The binder covered a mostly helical face of its target, where a strip of hydrophobic side chains ran between polar and charged edges. That target was an RNA polymerase sigma-70 region 2 domain-containing protein from Bacillaceae, and the binder was an antibody Fv. All structures and effects on binding here came from computation and remain untested by experiment.

Target sequence: MQFEQLATQYTPMIHRIMNKLHIYKNKEDYHQIGLIALWEAHTKFDSAKGAFPPYAYSYIQGRILNALTKDAAFSDKPS

Starting binder: VH: QVQLQESGPGLVKPSQTLSLTCTVSAYTISILALWNWIRQHPGKGLEWIGYIANRRMTVYNPSLKSRVTISRDTSKNQFSLKLSSVTAADTAVYYCARFDFSDDKMSWGQGTTLTVSS VL: DIQMTQSPSSLSASVGDRVTITCRASQNVYNLLAWYQQKPGKVPKPLIYSASNLQSGVPSRFSGSGSGTDFTLTISSLQPEDVATYFCHQFNVDSSTFGAGTKLELK

Structure prediction before any mutation:
């Protein structure tokens, strides 16, 4: 599957993760982090160890969370 | 086919900031690309400096991180490298390169020599 | 930090010889490894991407194999125009690393 097709298929998942994490600023940047993470997940996935959708979800969420903790713009988040 | 062209001053004095620009042309639209700077010291191998994604997401080589800024002008087909506090050790051929996630391919510029000399 | 150990650092071979060059990664890089050819004064030229895929326009005598930590570039029958330095490149979204290179010369 070409990466562009994979990205189209998983864009709703990326947006759902962003919404769950209350990402209100720099949405384009976090969408890119999600796409990079999806590409990584696709490259590293081992079908012998499970299904791709939950693997991709965990990978994308982990990368977005790491970026949130490092992003100075994120320091304004509401509690 | 994407084409990349580096431009810069050629010569920089120690302690100054080197500044390079990569002009991008004739490229196919991609949903995601990484815009890299890579350098090659005289008689040595290649060293990755870092990249900027399509907007402002940057990742830098840890050994250079404190001195490196990569930026992109969103209104132009250009991205740039600034490396501060240069020494003779920063003399190298500098390349810009695009990594395209659609095909996992790296496309390279022609390279520009930058010399740090008093 | 991922280190790429490339061997040999140099080698000499005759036209028609089978040549192998190896790279070993300090940790699993999956199939995210490329091979490049560089001639003096020239920009690096891609040969192989994703460990084993031949770049368009590259002669079929070049091939790549391996995954994980151990990778090989093979030239099945060396030609005079193959005299160059070869190096591997691992891509990691957190960093990117090149092998030190293998200088290939004719006997």

Numbering runs sequentially along each chain, without an antibody scheme. Binder residues carry HC (heavy chain) or LC (light chain), and unlabelled residues belong to the target. Each round was built on, and compared with, the best design so far, called the reference.

In round 1, where HC Ser30Asn was made, predicted affinity was preserved. The serine, in CDR-H1, had no steady contact with the target, and asparagine only grazed Gln32. Trading one small polar residue for another at the rim seemed to matter little, and the starting design remained the reference.

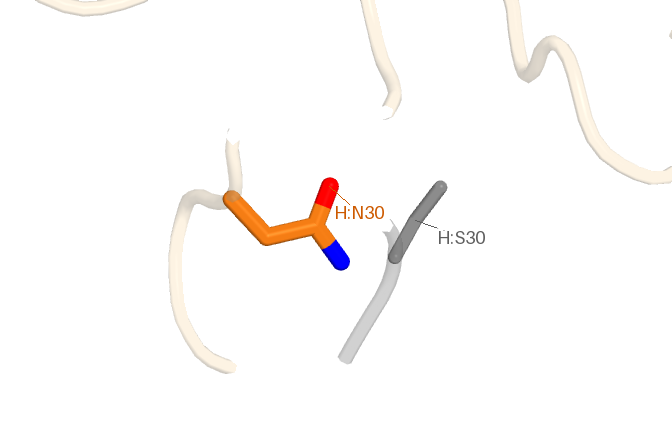
HC Ser30Asn, with the old binder laid onto the new pose, has the old side chain in gray and the new in orange; target residues, blue in the close-ups, are too distant to appear here. Throughout, dashed lines are the polar contacts of just the one model drawn; the text counts only contacts that most of the models share.

Round 2 introduced HC Phe101Met, and this variant was predicted to bind more tightly than the reference. The CDR-H3 phenylalanine had rested on Phe3, Ile36 and Trp39. Methionine kept those partners and added a backbone hydrogen bond to Trp39, while HC Leu34 settled against Ile36. A flexible hydrophobic chain may have fitted this patch more easily than a rigid ring. The edit was carried forward.

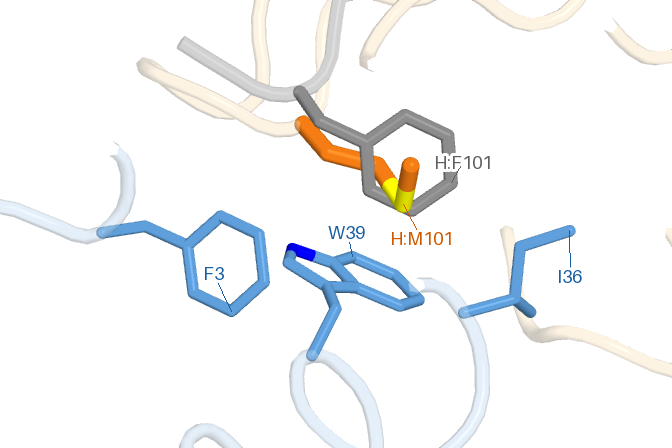
HC Phe101Met with target Phe3, Ile36 and Trp39.

In round 3, the HC Asp104Val substitution reduced predicted affinity. The aspartate, also in CDR-H3, had formed a hydrogen bond with Trp39, whereas valine made no lasting contact. HC Ile31 lost its hold on Gln32 and Leu35 too. A branched, nonpolar side chain apparently suited this spot poorly, and aspartate stayed.

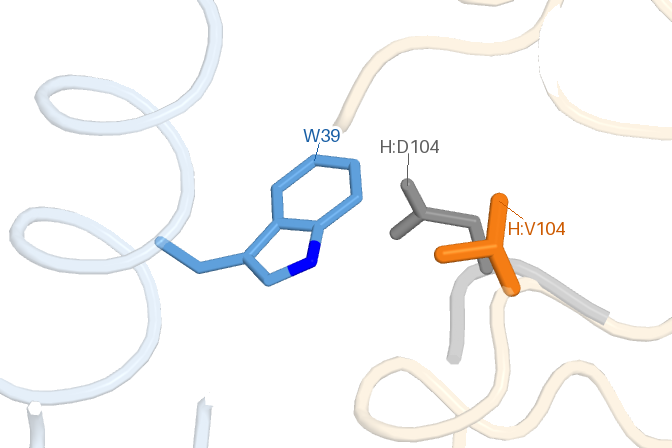
HC Asp104Val with target Trp39.

Round 4 combined HC Ile31Glu/Leu32Val, and the modelled complex was likely far looser than with the reference. In CDR-H1, the isoleucine had packed against Leu35 and made a backbone hydrogen bond to Gln32, but glutamate merely brushed Gln32. Valine touched Phe3, Leu35 and Ile36, where leucine had touched Phe3 and Glu4. Bringing a charge toward a hydrophobic surface could have been costly, though so could shortening its neighbor. Both edits were dropped.

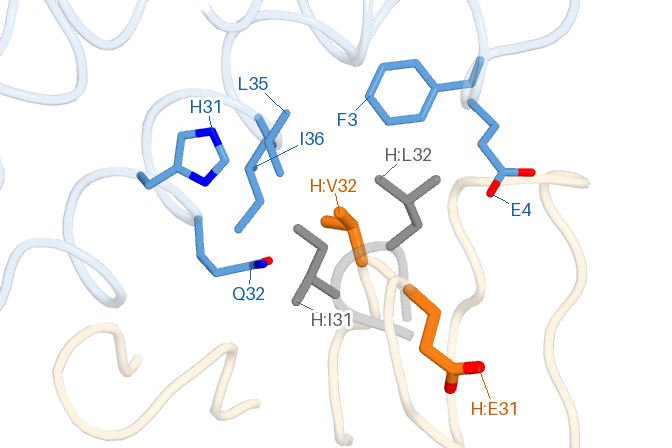
HC Ile31Glu/Leu32Val with target Phe3, Glu4, His31, Gln32, Leu35 and Ile36.

According to the structural model, round 5's HC Met101Tyr/LC Tyr30Glu greatly decreased binding. The new tyrosine held on to Ile36 and Trp39 and hydrogen-bonded to Glu40, but gave up methionine's contact with Phe3. In CDR-L1, glutamate still lay against Lys44 and added a salt bridge. The whole pose shifted as well, so attractive new polar bonds may have come at the expense of the overall fit. Neither edit could be blamed alone, and neither was kept.

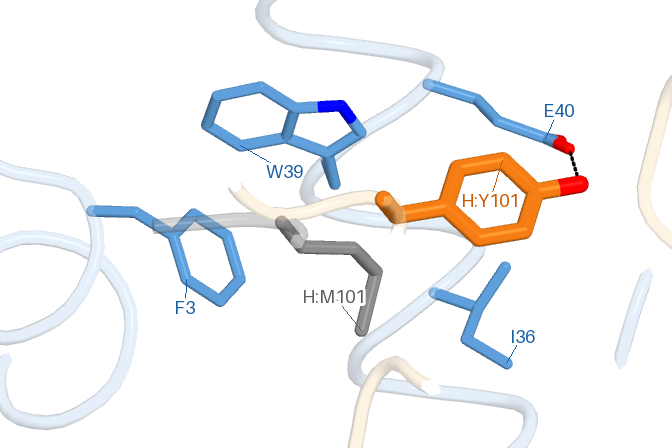
HC Met101Tyr with target Phe3, Ile36, Trp39 and Glu40.

With HC Asn54Ile in round 6, computed affinity held steady. This CDR-H2 asparagine had made a backbone hydrogen bond to Gln32, which isoleucine only skimmed. That bond seemed to contribute little, and the reference was unchanged.

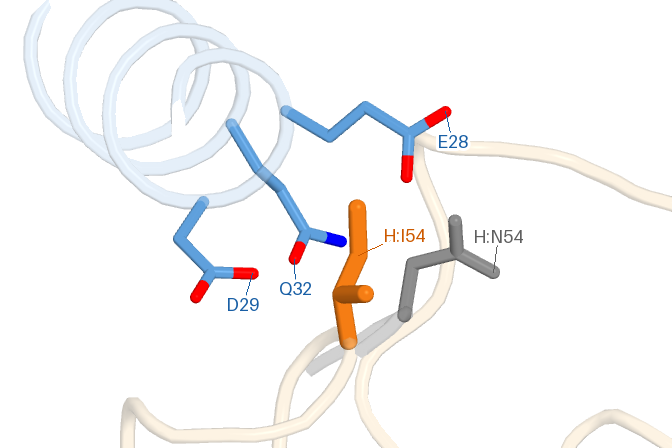
HC Asn54Ile with target Glu28, Asp29 and Gln32.

The round 7 variant, HC Phe99Tyr/LC Phe91Ser, was predicted to bind far less tightly. Both phenylalanines, in CDR-H3 and CDR-L3, had bordered Trp39, the first packing against it and the second touching it lightly. Tyrosine barely reached it, and serine made no stable contact. Adding a hydroxyl to one ring while removing the other may have spoiled the nonpolar surroundings of the tryptophan. The pair was discarded with their separate effects unknown.

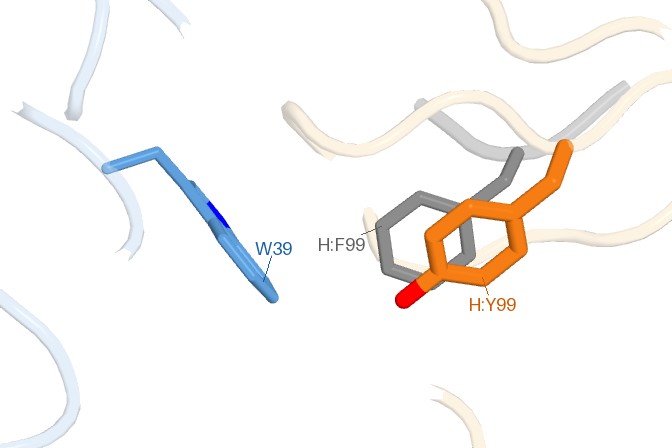
HC Phe99Tyr with target Trp39.

In round 8, the HC Leu32Phe/Met57Val substitutions enhanced predicted affinity. Phenylalanine kept leucine's contacts with Phe3 and Glu4 and extended to Ala7 and Leu35. In CDR-H2, methionine had lain on Ile33 and Ile36, whereas valine sat against Asp29, Gln32 and Ile33. HC Met101 also gained Leu35. Fuller coverage of the hydrophobic strip was a plausible explanation, although the credit belonged to the pair. This design became the reference.

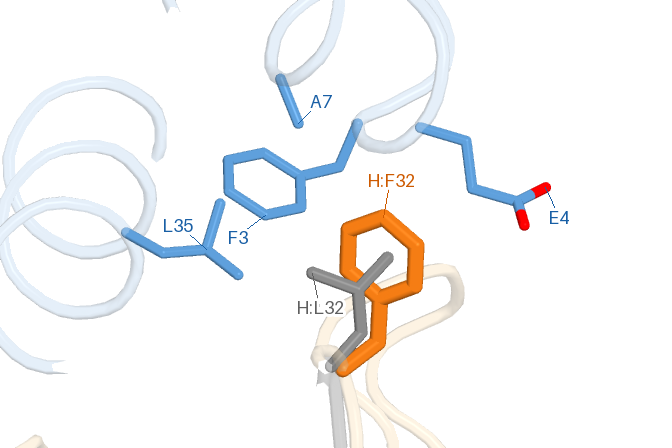
HC Leu32Phe with target Phe3, Glu4, Ala7 and Leu35.

The complex bearing round 9's HC Asn54Thr/Phe99Trp was modelled as likely looser. Asparagine had packed against Gln32 in this reference, and threonine hardly touched it. Tryptophan met Trp39 just as phenylalanine had, while HC Arg55 lost its salt bridge to Asp29. The earlier tolerance of isoleucine at HC 54 cast some suspicion on the bulkier ring, but did not prove it responsible. Both edits were left behind.

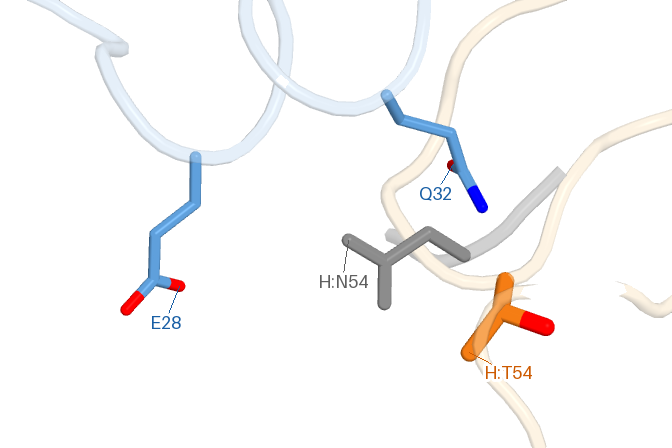
HC Asn54Thr with target Glu28 and Gln32.

In the round 10 model, HC Ile31Asp decreased binding. Aspartate preserved both the backbone hydrogen bond to Gln32 and the contact with Leu35, though HC Met101 slipped off Leu35. The likely problem was the cost of holding a carboxylate against a nonpolar side chain, which would also fit the result with glutamate in round 4. Isoleucine stayed.

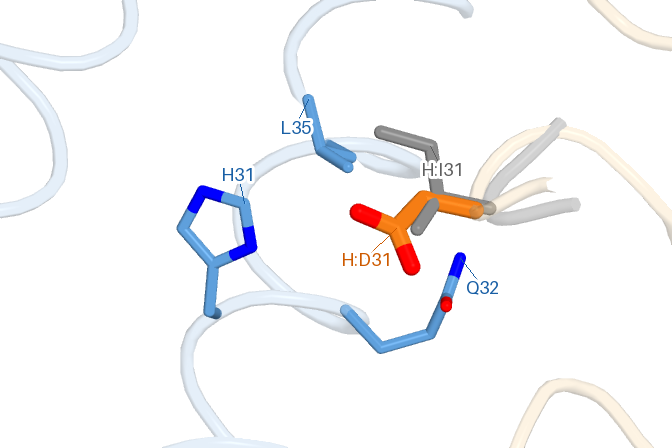
HC Ile31Asp with target His31, Gln32 and Leu35.

When HC Ala53Gly was made in round 11, predicted affinity was preserved. Removing this CDR-H2 methyl group left only a faint contact where alanine had packed on Gln32. HC Asn54 gained a backbone hydrogen bond to that same residue, perhaps offsetting the loss. The reference kept its alanine.

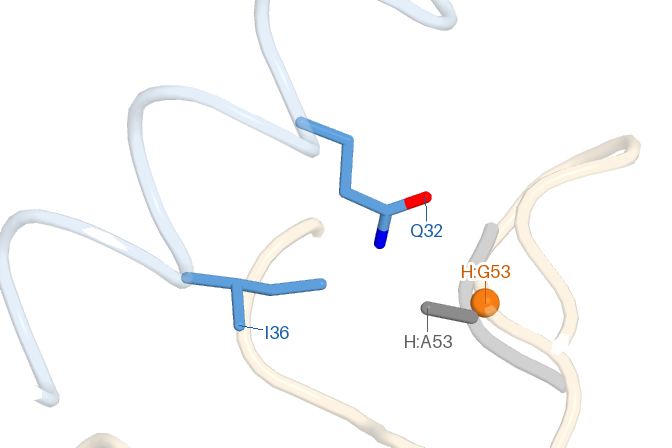
HC Ala53Gly with target Gln32 and Ile36.

Round 12 brought HC Val57Ile/Asp104Tyr, a variant expected to bind less tightly. Isoleucine retained valine's contacts with Asp29, Gln32 and Ile33. Tyrosine traded aspartate's hydrogen bond to Trp39 for packing on Trp39 and Thr43 and a hydrogen bond to His42. Elsewhere, HC Phe32 lost Leu35, and HC Arg56 lost Asn26 and Phe74. Extra bulk at either site may have disturbed the wider interface, and the pair was not retained.

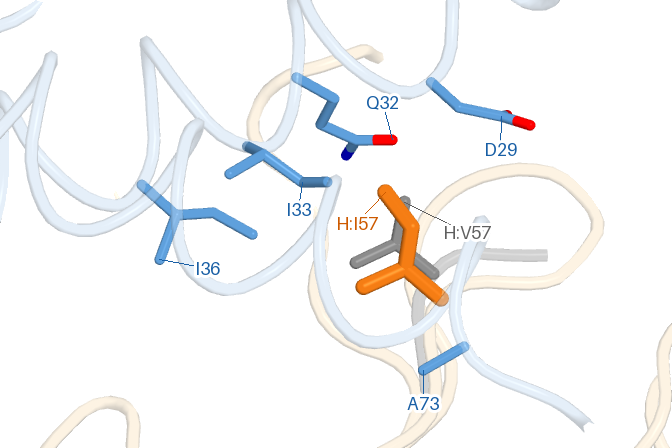
HC Val57Ile with target Asp29, Gln32, Ile33, Ile36 and Ala73.

In round 13, the HC Met101Gln substitution sharply reduced predicted affinity. Glutamine still touched Phe3 and Trp39 and made a backbone hydrogen bond to the latter, but it lost methionine's packing on Leu35 and Ile36. HC Phe32 also came away from Leu35. Because the two side chains are similar in length and flexibility, the result suggested that this site needed methionine's hydrophobic character. Methionine remained.

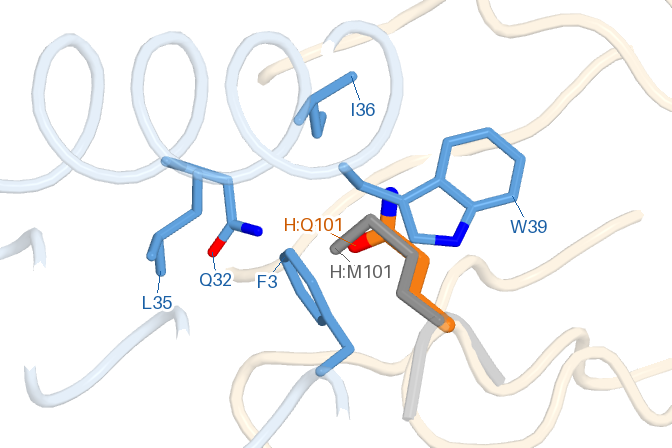
HC Met101Gln with target Phe3, Gln32, Leu35, Ile36 and Trp39.

With LC Tyr30Phe in round 14, the modelled complex was likely no different in strength. Either ring lay against Lys44, whose long aliphatic stem can support an aromatic side chain. The hydroxyl appeared dispensable, but removing it brought no gain, so tyrosine stayed.

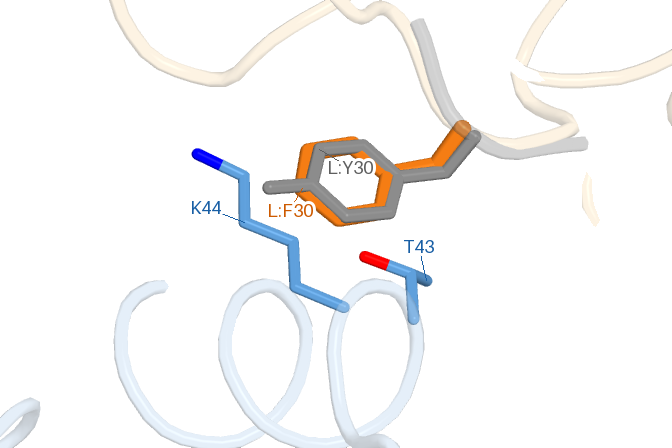
LC Tyr30Phe with target Thr43 and Lys44.

According to the model for round 15, HC Asp104Ser/LC Leu32Pro left binding essentially unaffected. Serine gave up the hydrogen bond to Trp39 and only grazed it. In CDR-L1, proline kept leucine's contact with Trp39 but not with Thr43. Unless the edits compensated for each other, the hydrogen bond was not essential, and HC 104 may simply have preferred a small polar residue to valine or tyrosine. The reference stood.

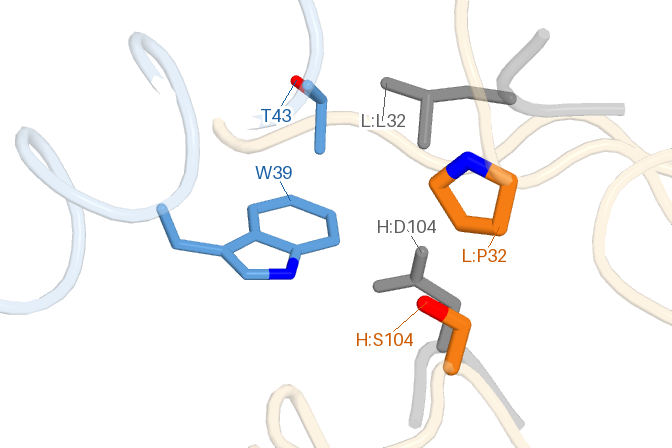
HC Asp104Ser/LC Leu32Pro with target Trp39 and Thr43.

Where HC Ala53Gly/Arg56Lys was made in round 16, computed affinity again held level. Glycine loosened the contact with Gln32, as before. The CDR-H2 arginine had hydrogen-bonded to Asn26, formed a salt bridge with Asp29 and packed on Phe74. Lysine lost the salt bridge but kept all these partners, adding a backbone hydrogen bond to Asp29 and a hydrogen bond to the backbone of Phe74. With glycine already neutral by itself, lysine looked like a workable substitute, though neither edit was adopted.

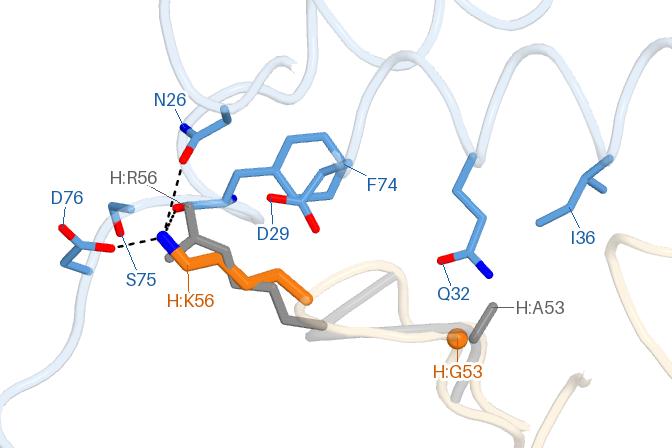
HC Ala53Gly/Arg56Lys with target Asn26, Asp29, Gln32, Ile36, Phe74, Ser75 and Asp76.

The HC Arg55Gly variant of round 17 was predicted to bind less tightly. This CDR-H2 arginine had formed salt bridges with Glu28 and Asp29, which glycine could scarcely reach. Losing a positive charge opposite the acidic edge was the simplest explanation, although a more flexible loop might have contributed. Arginine was retained.

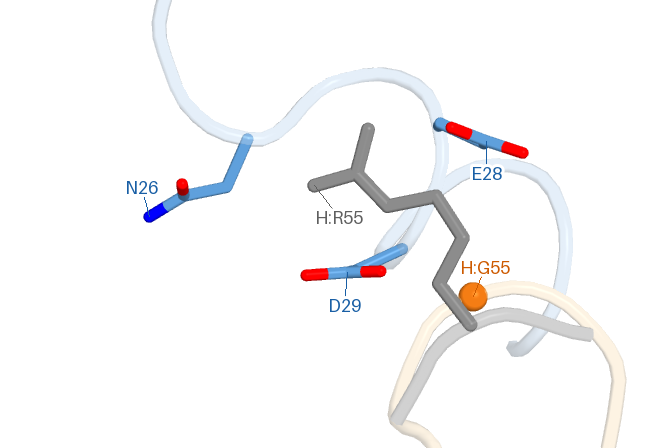
HC Arg55Gly with target Asn26, Glu28 and Asp29.

In round 18, the HC Ile31Leu/Met101Phe substitutions reduced predicted affinity. Leucine reproduced isoleucine's contacts with Gln32 and Leu35, and phenylalanine matched methionine's with Phe3, Leu35, Ile36 and Trp39. The contacts therefore did not explain the drop. It agreed with the preference for methionine in round 2, but leucine's share was unknown, and both edits were dropped.

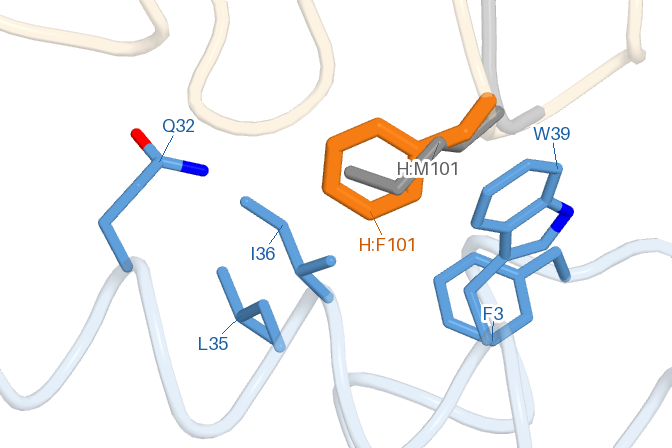
HC Met101Phe with target Phe3, Gln32, Leu35, Ile36 and Trp39.

The best design overall was the one from round 8, carrying HC Leu32Phe/Met57Val/Phe101Met and an unchanged light chain. It was predicted to bind better than the starting design, and its interface was modelled with confidence.

Final binder: VH: QVQLQESGPGLVKPSQTLSLTCTVSAYTISIFALWNWIRQHPGKGLEWIGYIANRRVTVYNPSLKSRVTISRDTSKNQFSLKLSSVTAADTAVYYCARFDMSDDKMSWGQGTTLTVSS VL: DIQMTQSPSSLSASVGDRVTITCRASQNVYNLLAWYQQKPGKVPKPLIYSASNLQSGVPSRFSGSGSGTDFTLTISSLQPEDVATYFCHQFNVDSSTFGAGTKLELK

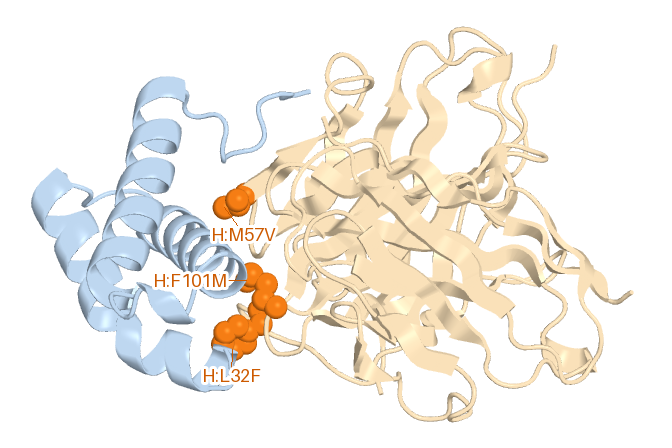
The whole final complex, with the target in pale blue, the binder in pale orange and the side chains that differ from the start as orange spheres.

Above all, the predictions favored well-fitted hydrophobic packing across the target's Phe3, Leu35, Ile36 and Trp39. At HC 101, flexible, nonpolar methionine did better than phenylalanine and far better than glutamine. Beside it, the favored arrangement was isoleucine at HC 31 and phenylalanine at HC 32, the latter supported only together with valine at HC 57. Around Trp39, the models favored leaving HC Phe99 and LC Phe91 in place, though neither was edited alone, and keeping a small polar residue at HC 104.

At the acidic edge, the predictions favored arginine at HC 55 facing Glu28 and Asp29, with either arginine or lysine at HC 56. HC 30, 53 and 54 tolerated the single edits tried, and LC 30 accepted either tyrosine or phenylalanine against Lys44. The things to avoid were acidic residues at HC 31, polar ones at HC 101, valine and possibly larger side chains at HC 104, and loss of the charge at HC 55. New hydrogen bonds or salt bridges did not ensure better predicted binding when packing on the hydrophobic strip gave way.